# Minibinder design against flavodoxin

The target is a bacterial flavodoxin.

Target sequence: MAKIGLFYGTQTGVTQTIAESIQQEFGGESIVDLNDIANADASDLNAYDYLIIGCPTWNVGELQSDWEGIYDDLDSVNFQGKKVAYFGAGDQVGYSDNFQDAMGILEEKISSLGSQTVGYWPIEGYDFNESKAVRNNQFVGLAIDEDNQPDLTKNRIKTWVSQLKSEFGL

Starting binder sequence: RRLTELDKIRVIEQAFELVAEHPGSTYTITLTKDYLILDIKLPNGKTLRFMIEVDDYGNVIVYREQ

The predicted pose of the binder on its target:
């Protein structure tokens, strides 16, 4: 079993593609297990000391539907001692008041259950008004915007994965 | 929830209403057993991405991925 469990929610495949790129940047499936949350139970998160959580924002600041479906079940997971990193997909121009809100909602929930958030990411280089994913002038995770900044995605993933290797102690 | 055959007609009708709001666009439709995915590529190159489903009360619901 890989040391890192990556759990993502997707309908359109955008977040799945980002998840696959993160796995590749870590060194592949021997390092990172990919799990579509549609095919998982919340209890599957228990298997990993290191987690990566991926969730796109839908509509006006809403969770992707599979994450929404297990949101309450997360209460049954033991997050004590786990390091959890987050990434999200969103549109900072079209939804400038709700950019990456889904990532923020999940981070708030999971950290309230005892996890340690790693993978904080700078807000510099983005142009938005409000986000539930901002804590102390940083994103709680990697903010991806394929609509407005697609050319930055590859280097953002590379930098973030390098950061996570240190924060996970790998 | 799983789409009935009538539900499939309803979500397809909703998808074409969305397409009609964007003249000059191309689009793709993927219909699964549970929902419809609609991608609309606008003339300026931007892609709008939607999921259309039917809720537990039988209402057609449109979601847009940011």
């Amino acid at each position: 079993m890989a040391k890192i469990g990556l759990f993502y929610g997707t309908q359109t495949g955008v977040t799945q593609t980002i998840a696959e790129s993160i796995q590749q940047e870590f060194g592949g499936e021997s390092i990172v297990d990919l799990n579509d949350i549609a095919n998982a139970d919340a209890s599957d998160l228990n298997a990993y000391d290191y987690l990566i959580i991926g969730c796109p924002t839908w509509n006006v600041g809403e969770l992707q539907s599979d994450w929404e479906g297990i949101y309450d079940d997360l209460d049954s997971v033991n997050f004590q001692g786990k390091k959890v990193a987050y990434f999200g997909a969103g549109d900072q121009v079209g939804y400038s008041d709700n950019f990456q809100d889904a990532m923020g909602i999940l981070e708030e929930k999971i950290s309230s259950l005892g996890s340690q958030t790693v993978g904080y990411w700078p807000i510099e280089g983005y142009d938005f008004n409000e986000s539930k994913a901002v804590r102390n002038n940083q994103f709680v995770g990697l903010a991806i915007d394929e609509d407005n900044q697609p050319d930055l995605t590859k280097n953002r993933i590379k930098t973030w994965v390098s950061q996570l290797k240190s924060e996970f102690g790998l | 929830r799983r789409l009935t055959e009538l539900d499939k007609i309803r979500v397809i009708e909703q998808a074409f209403e969305l397409v009609a709001e964007h003249p000059g666009s191309t689009y793709t439709i993927t219909l699964t057993k549970d929902y419809l995915i609609l991608d609309i590529k606008l003339p300026n190159g931007k892609t709008l991405r939607f999921m259309i489903e039917v809720d537990d009360y039988g209402n057609v619901i449109v979601y847009r991925e940011q």

Every structure and effect described here comes from computational prediction, and binding has not been measured.

## The binder's tail and helix

The first candidate makes two substitutions, E65D and Q66P, in the binder's C-terminal tail. E65 hydrogen-bonds to target T12 and rests against T12, P56 and W58. Q66 forms a backbone-to-backbone hydrogen bond with target T57, bonds to the backbone of N59, and lies against T57, G90 and Y95. The pair is predicted to destabilize the complex, and the variant has no reliable placement on the target. Aspartate may be too short to reach T12, and proline lacks a backbone NH to donate, so either could be responsible. The starting design remains the template, the best design so far and the one on which the next substitutions are made.

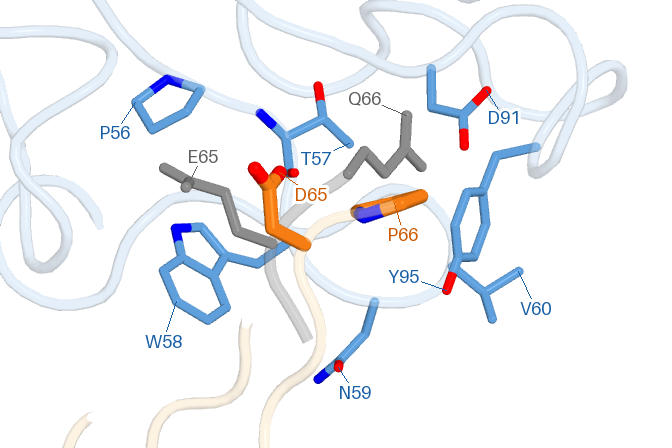
E65D and Q66P, laid onto the starting design's pose near target T57, W58 and Y95, with old side chains in gray, new ones in orange and target residues in blue. Throughout, dashed lines are the polar contacts of just the one model drawn; the text counts only contacts that most of the models share.

E5S and D7E change two helix positions in the binder, neither of which has lasting contact with the target. The predicted stability of the complex is essentially unchanged. The new residues also stay clear of the target, which probably explains the indifference, and neither is kept.

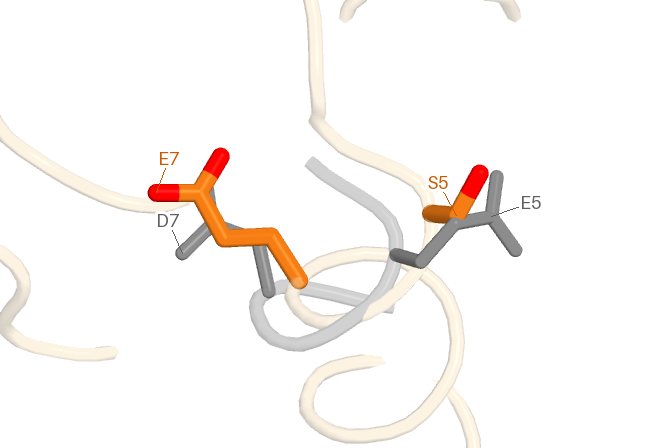
E5S and D7E, with no target residue near enough to draw.

## Strands 2 and 3

D39L replaces an aspartate on binder strand 2 that has no consistent target contact. This single substitution is predicted to stabilize the complex greatly. L39 only grazes target T12, and binder R49 loses its contact with target V14, so the contacts alone do not explain a gain of this size. Removing a negative charge that faces an acidic protein may help, as may leucine's better fit to a β-strand. D39L enters the template.

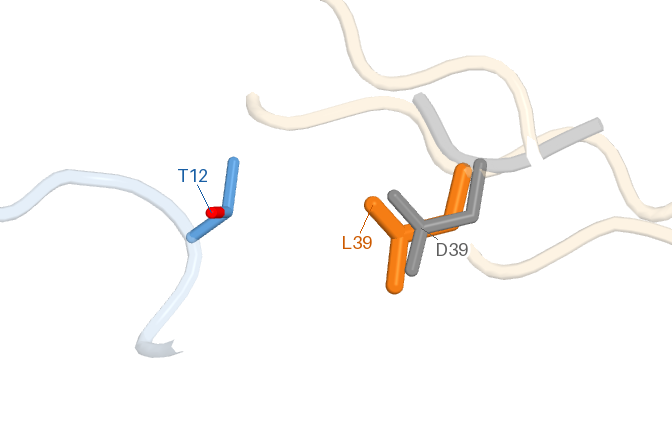
D39L beside target T12.

On strand 3, F50W enlarges a binder residue that only brushes target W58. The complex is predicted to be about as stable as before. W50 is just as marginal a contact, suggesting that the larger ring adds no useful surface, and the template keeps F50.

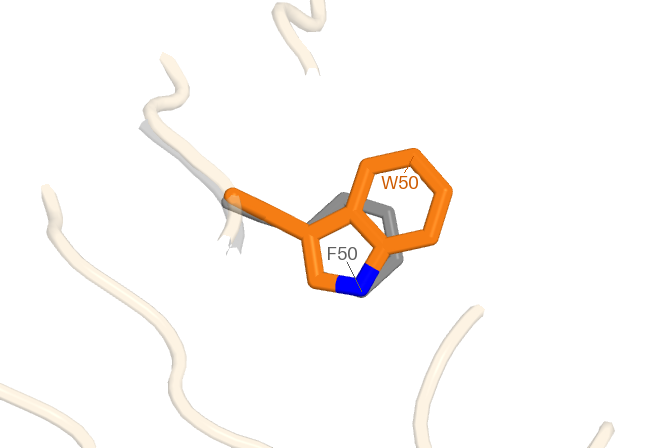
F50W, with no target residue within drawing range.

The next candidate combines Y35M with F50L. Binder Y35 sits in a loop against target Q11, while F50 has its faint contact with W58. Predicted stability hardly moves. M35 and L50 reproduce those contacts, and binder K46 trades its salt bridge with target D91 for a hydrogen bond to N148. Neither position seems to need an aromatic ring, but the candidate is not adopted.

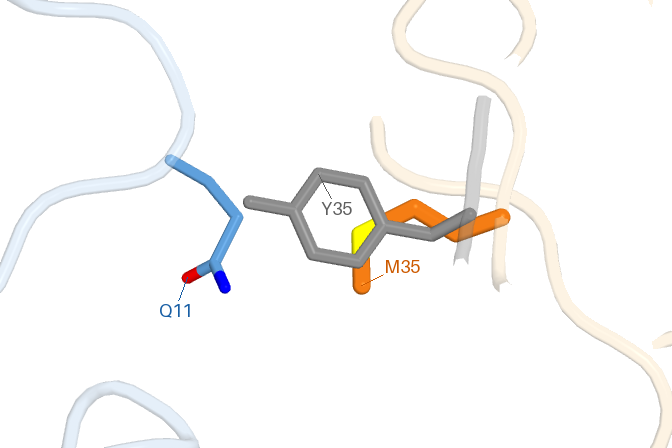
Y35M next to target Q11.

R49K and M51Y both alter strand 3. Binder R49 lies against target T12 and forms a salt bridge with D147, and M51 contacts Q11 and W58. Together the substitutions are predicted to destabilize the complex severely. Yet K49 keeps both interactions and adds target V14, Y51 keeps its partners, and binder K46 comes to rest against D147. The contacts therefore give no clear explanation. Lysine may hold the carboxylate less well than arginine, or the rigid tyrosine may fit poorly where methionine can bend. Both are discarded.

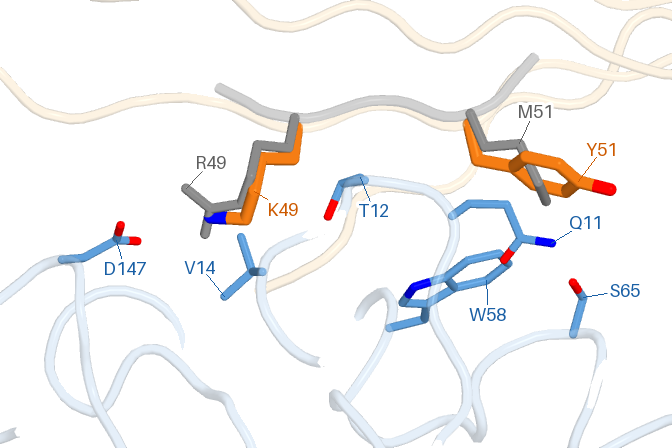
R49K and M51Y among target Q11, T12, V14, W58 and D147.

## Strand 4 and the tail

R64K is paired with E65Y. Binder R64, on strand 4, hydrogen-bonds through its backbone to target N59 and also bonds to Y95, while E65 occupies the site formed by T12, P56 and W58. The complex is predicted to be strongly destabilized, and no dependable binding pose emerges. Tyrosine may be too bulky for the glutamate's site, although a contribution from K64 cannot be excluded. The template is unchanged.

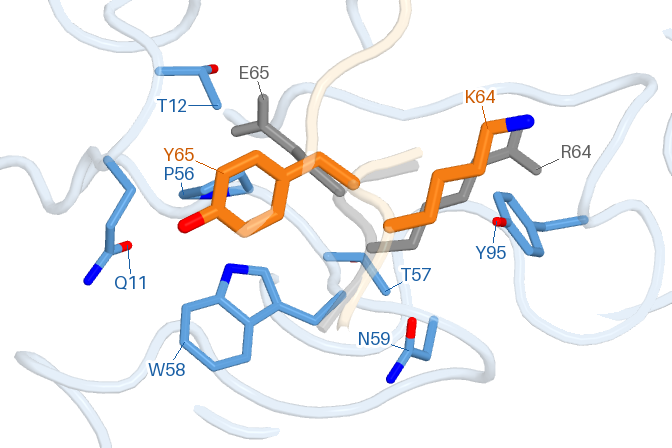
R64K and E65Y near target T12, P56, W58, N59 and Y95.

E65A, made alone, trims away the binder side chain that bonds to target T12 and touches P56 and W58. A large destabilization is predicted, again with an uncertain placement of the binder. Because nothing else changes, the loss can be assigned to position 65. The glutamate probably anchors the tail through a polar group that alanine cannot supply, and it stays in the template.

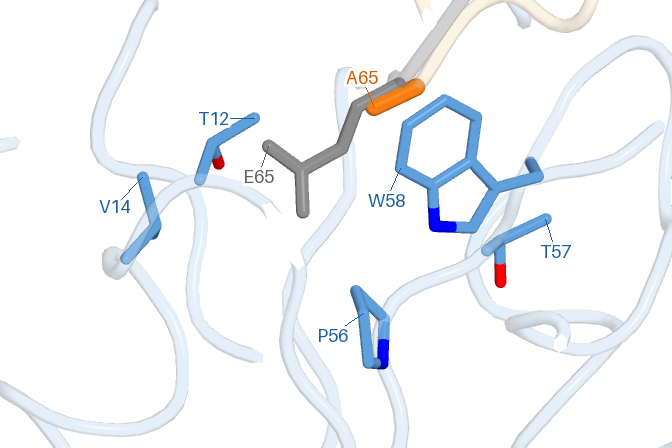
E65A facing target T12, P56 and W58.

R64F and Q66D change the binder residues on either side of E65. R64 bonds to target N59 and Y95, and Q66 bonds to the backbone of T57 and N59 while touching G90 and Y95. This candidate is predicted to leave stability much as it is. F64 keeps the backbone bonds to N59 and, in place of the hydrogen bond to Y95, lies against N59, V60 and Y95. D66 keeps the T57 bond and accepts hydrogen bonds from the backbone of N59, V60 and G61. Binder E65 loses its close fit against T12 and P56 but retains its hydrogen bond. The preserved backbone pairing may be why such different side chains are tolerated. Neither is carried forward.

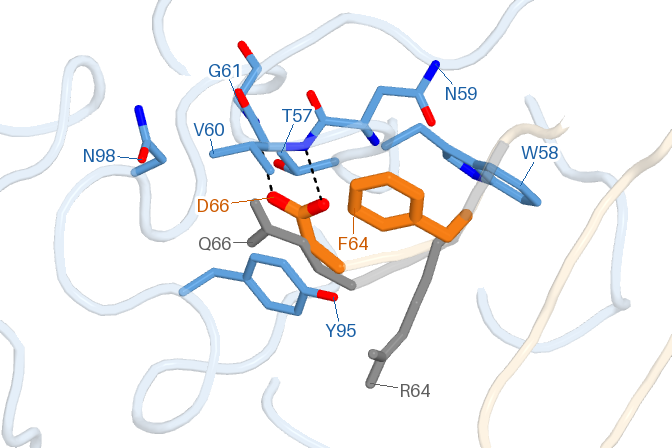
R64F and Q66D along target T57 to G61, with Y95 nearby.

Y63W comes together with E65Y. Binder Y63, on strand 4, rests against target W58 and N59, and E65 contacts W58 as well as T12 and P56. The prediction is a sharp destabilization, with no trustworthy pose. Two larger rings near W58 could crowd the site, but losing the glutamate may be enough by itself. The template stands.

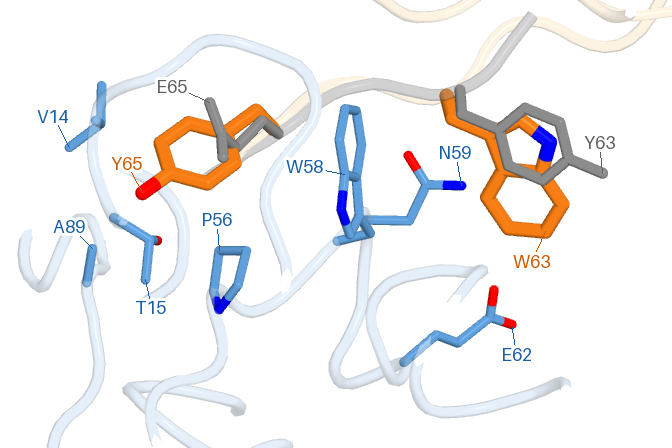
Y63W and E65Y around target P56, W58 and N59.

Another candidate joins K46R to E65A. Binder K46, on strand 3, forms a salt bridge with target D91, and E65 supplies the hydrogen bond to T12. These substitutions are predicted to destabilize the complex heavily, leaving the binder's position unresolved. The result resembles E65A alone, so it says little about arginine at 46 except that it does not rescue the loss. The pair is dropped.

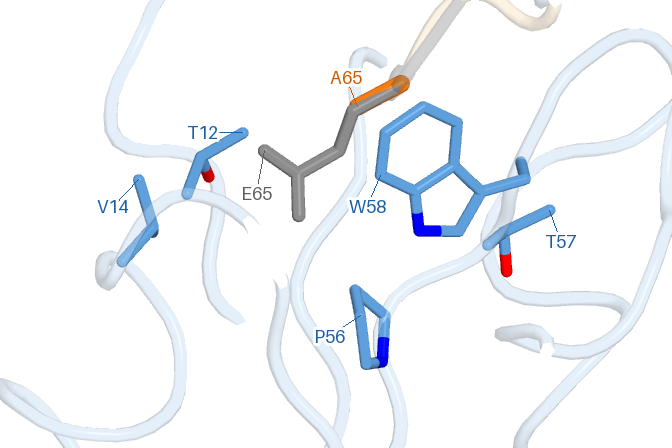
E65A near target T12, V14, P56 and W58.

Y63E and E65S replace the binder tyrosine against target W58 and N59 and the glutamate bonded to T12. The modelled complex is much less stable. E63 keeps the tyrosine's partners and adds a hydrogen bond to N59, but its charge now lies close to target E62. S65 touches only W58. New contacts from binder R49 to target V14 and from Q66 to the backbone of N98 do not make up the difference. The missing T12 bond and repulsion between the acids are plausible causes, and neither substitution is kept.

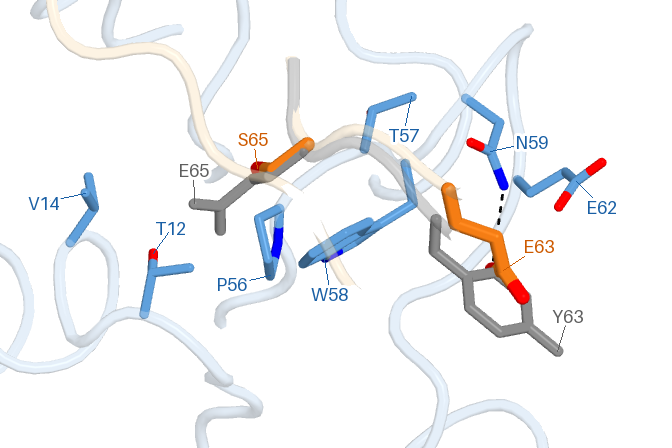
Y63E and E65S with target T12, W58, N59 and E62.

E65L puts a nonpolar side chain of similar size in place of the binder glutamate at target T12, P56 and W58. It is predicted to destabilize the complex greatly, and the binder has no well-defined pose. Hydrophobic bulk is apparently no replacement for the carboxylate and its hydrogen bond, so E65 remains.

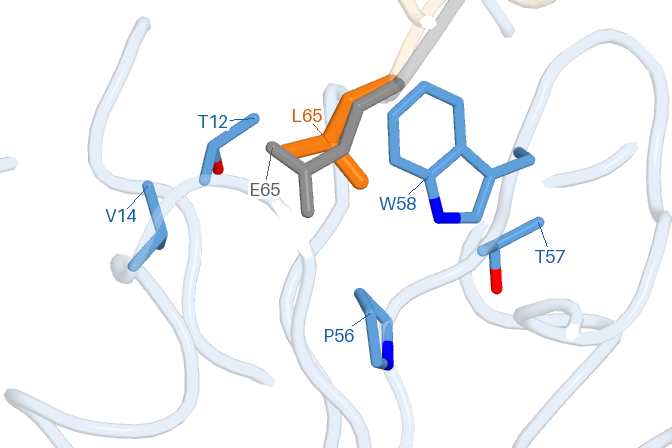
E65L at target T12, P56 and W58.

Y63K is combined with E65A, again changing the binder's contact with target W58 and N59 and its bond to T12. This pair is predicted to destabilize the complex and is not adopted. K63 lies against W58 and N59, while A65 reaches only W58. Binder R49 picks up target V14, and Q66 bonds to the backbone of N98. The loss is smaller than with E65A alone, which suggests that lysine at 63 partly compensates, perhaps because its charge suits the acidic surroundings.

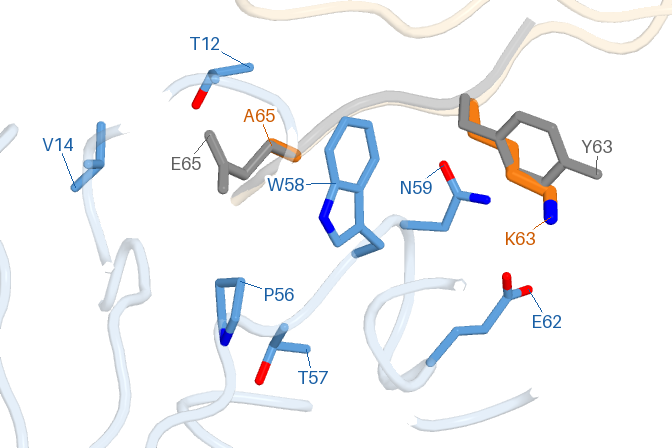
Y63K and E65A near target T12, W58, N59 and E62.

Y63W and Q66S alter the binder tyrosine beside target W58 and N59 and the terminal glutamine that lies against T57, G90 and Y95. Destabilization is the predicted result. W63 extends its contacts to target E62. S66 keeps the backbone bonds to T57 and N59 and adds one to D91, but no longer lies against T57 or G90, and binder R49 gains V14. Serine may fill its site too poorly, or tryptophan may be too large; the two effects cannot be separated. The template still differs from the start only by D39L.

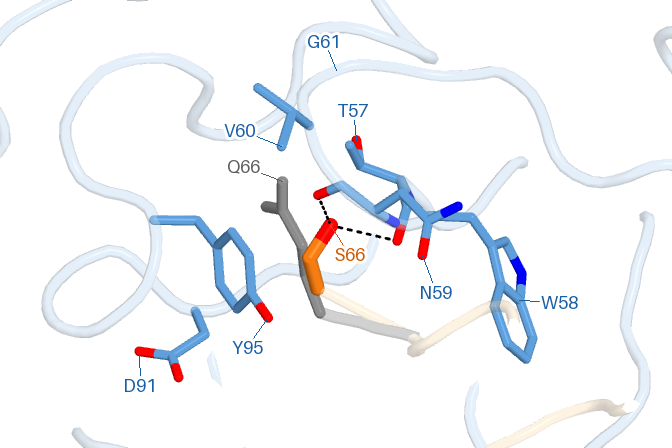
Q66S among target T57, N59, D91 and Y95.

## Strand 3 and the C-terminal end

The next candidate carries F50L and Y63K. Binder F50 skims target W58, and Y63 rests against W58 and N59. The combination is predicted to stabilize the complex. Both new residues keep those contacts, although binder K46 loses its salt bridge with target D91. Lysine can lay its methylene groups against W58 while bringing positive charge to an acidic region. That would agree with its apparent benefit alongside E65A, but a contribution from L50 remains possible. Both substitutions join the template.

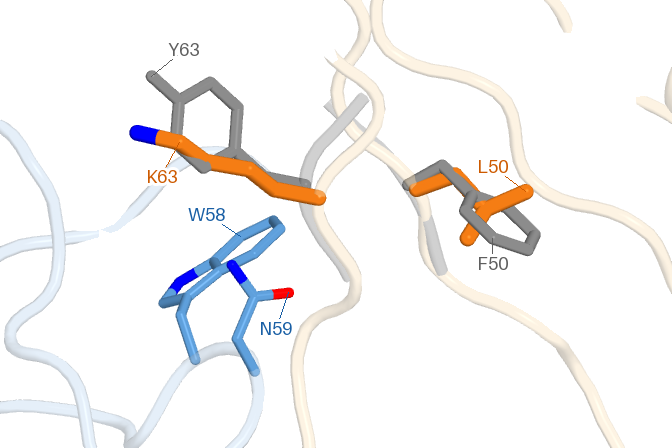
F50L and Y63K, with target W58 and N59.

R49F and E65T replace two charged binder residues that meet target T12: R49 also pairs with D147, and E65 also touches P56 and W58. The complex is predicted to be severely destabilized, and its geometry is uncertain. Phenylalanine cannot form the salt bridge, and threonine probably lacks the glutamate's reach. Since E65 replacements are damaging on their own, the cost of R49F is unknown. Neither is retained.

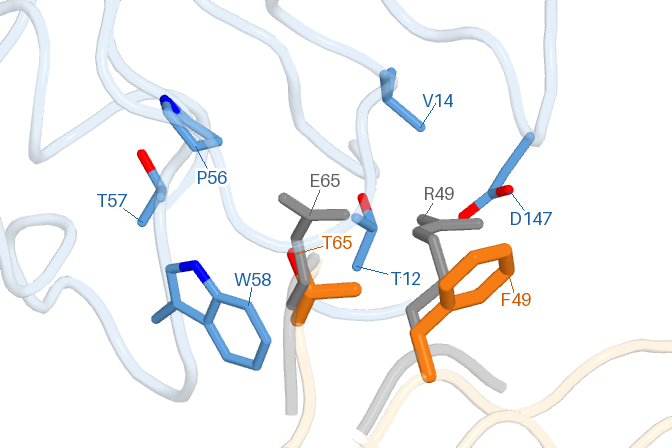
R49F and E65T near target T12, P56, W58 and D147.

K46R is now paired with Q66N. In the current template, binder K46 hydrogen-bonds to the backbone of target D147, while Q66 bonds to the backbone of T57 and N59 and touches T57, G90 and Y95. These substitutions are predicted to stabilize the complex. R46 restores the salt bridge with D91 and hydrogen-bonds to N148. N66 preserves the glutamine's interactions and also touches W58. Arginine's broad charged group may suit bridging the two target residues, and the shorter amide may fit more snugly, but neither can be credited alone. Both are carried forward.

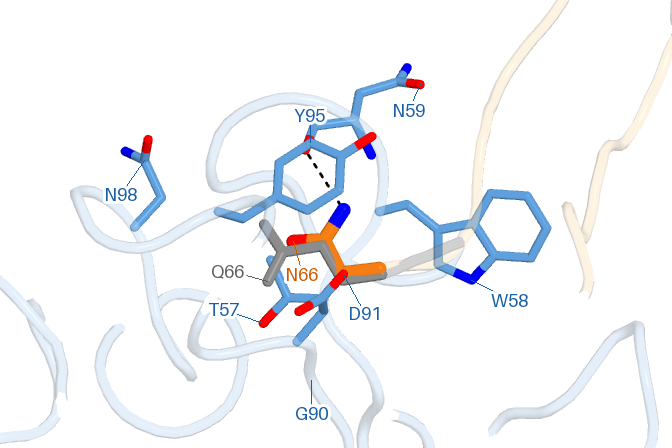
Q66N among target T57, W58, N59, G90 and Y95.

## The whole interface

The best design carries D39L, K46R, F50L, Y63K and Q66N. Its complex is predicted to be far more stable than the starting one, and its interface is modelled with confidence.

Final binder sequence: RRLTELDKIRVIEQAFELVAEHPGSTYTITLTKDYLILLIKLPNGRTLRLMIEVDDYGNVIVKREN

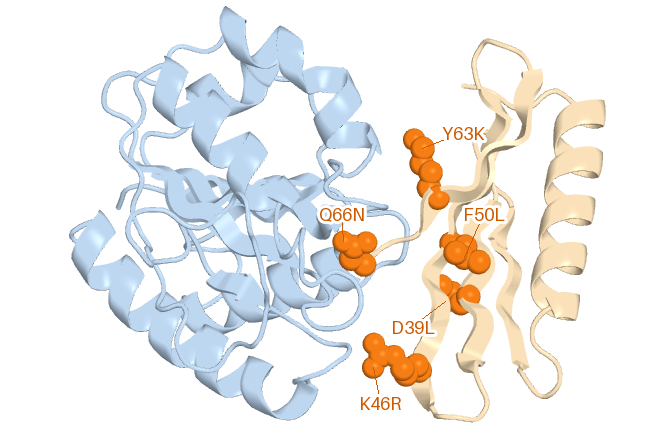
The final complex, with the target in pale blue, the binder in pale orange and the side chains that differ from the start as orange spheres.

The predictions favor, above all, a glutamate at binder position 65 that hydrogen-bonds to target T12 beside P56 and W58. Every candidate that replaces it fares worse, whether the new residue is shorter, nonpolar or aromatic. Binder positions 64 and 66 pair with the backbone of target N59 and T57 and allow more variety. Arginine at 64 and asparagine at 66 are in the best design, and phenylalanine with aspartate is tolerated, whereas the candidates with proline or serine at 66 lose ground.

Around this anchor, the predictions favor positive charge on the binder: R46 toward target D91, R49 toward D147, and K63 against W58 and N59. The evidence for these comes from paired substitutions, as does the caution against glutamate or tryptophan at 63 and against combining R49K with M51Y. Binder Y35, I37 and M51 provide largely nonpolar cover for target Q11, with M51 also meeting W58. At binder position 39, near target T12, leucine in place of aspartate gives the largest predicted gain.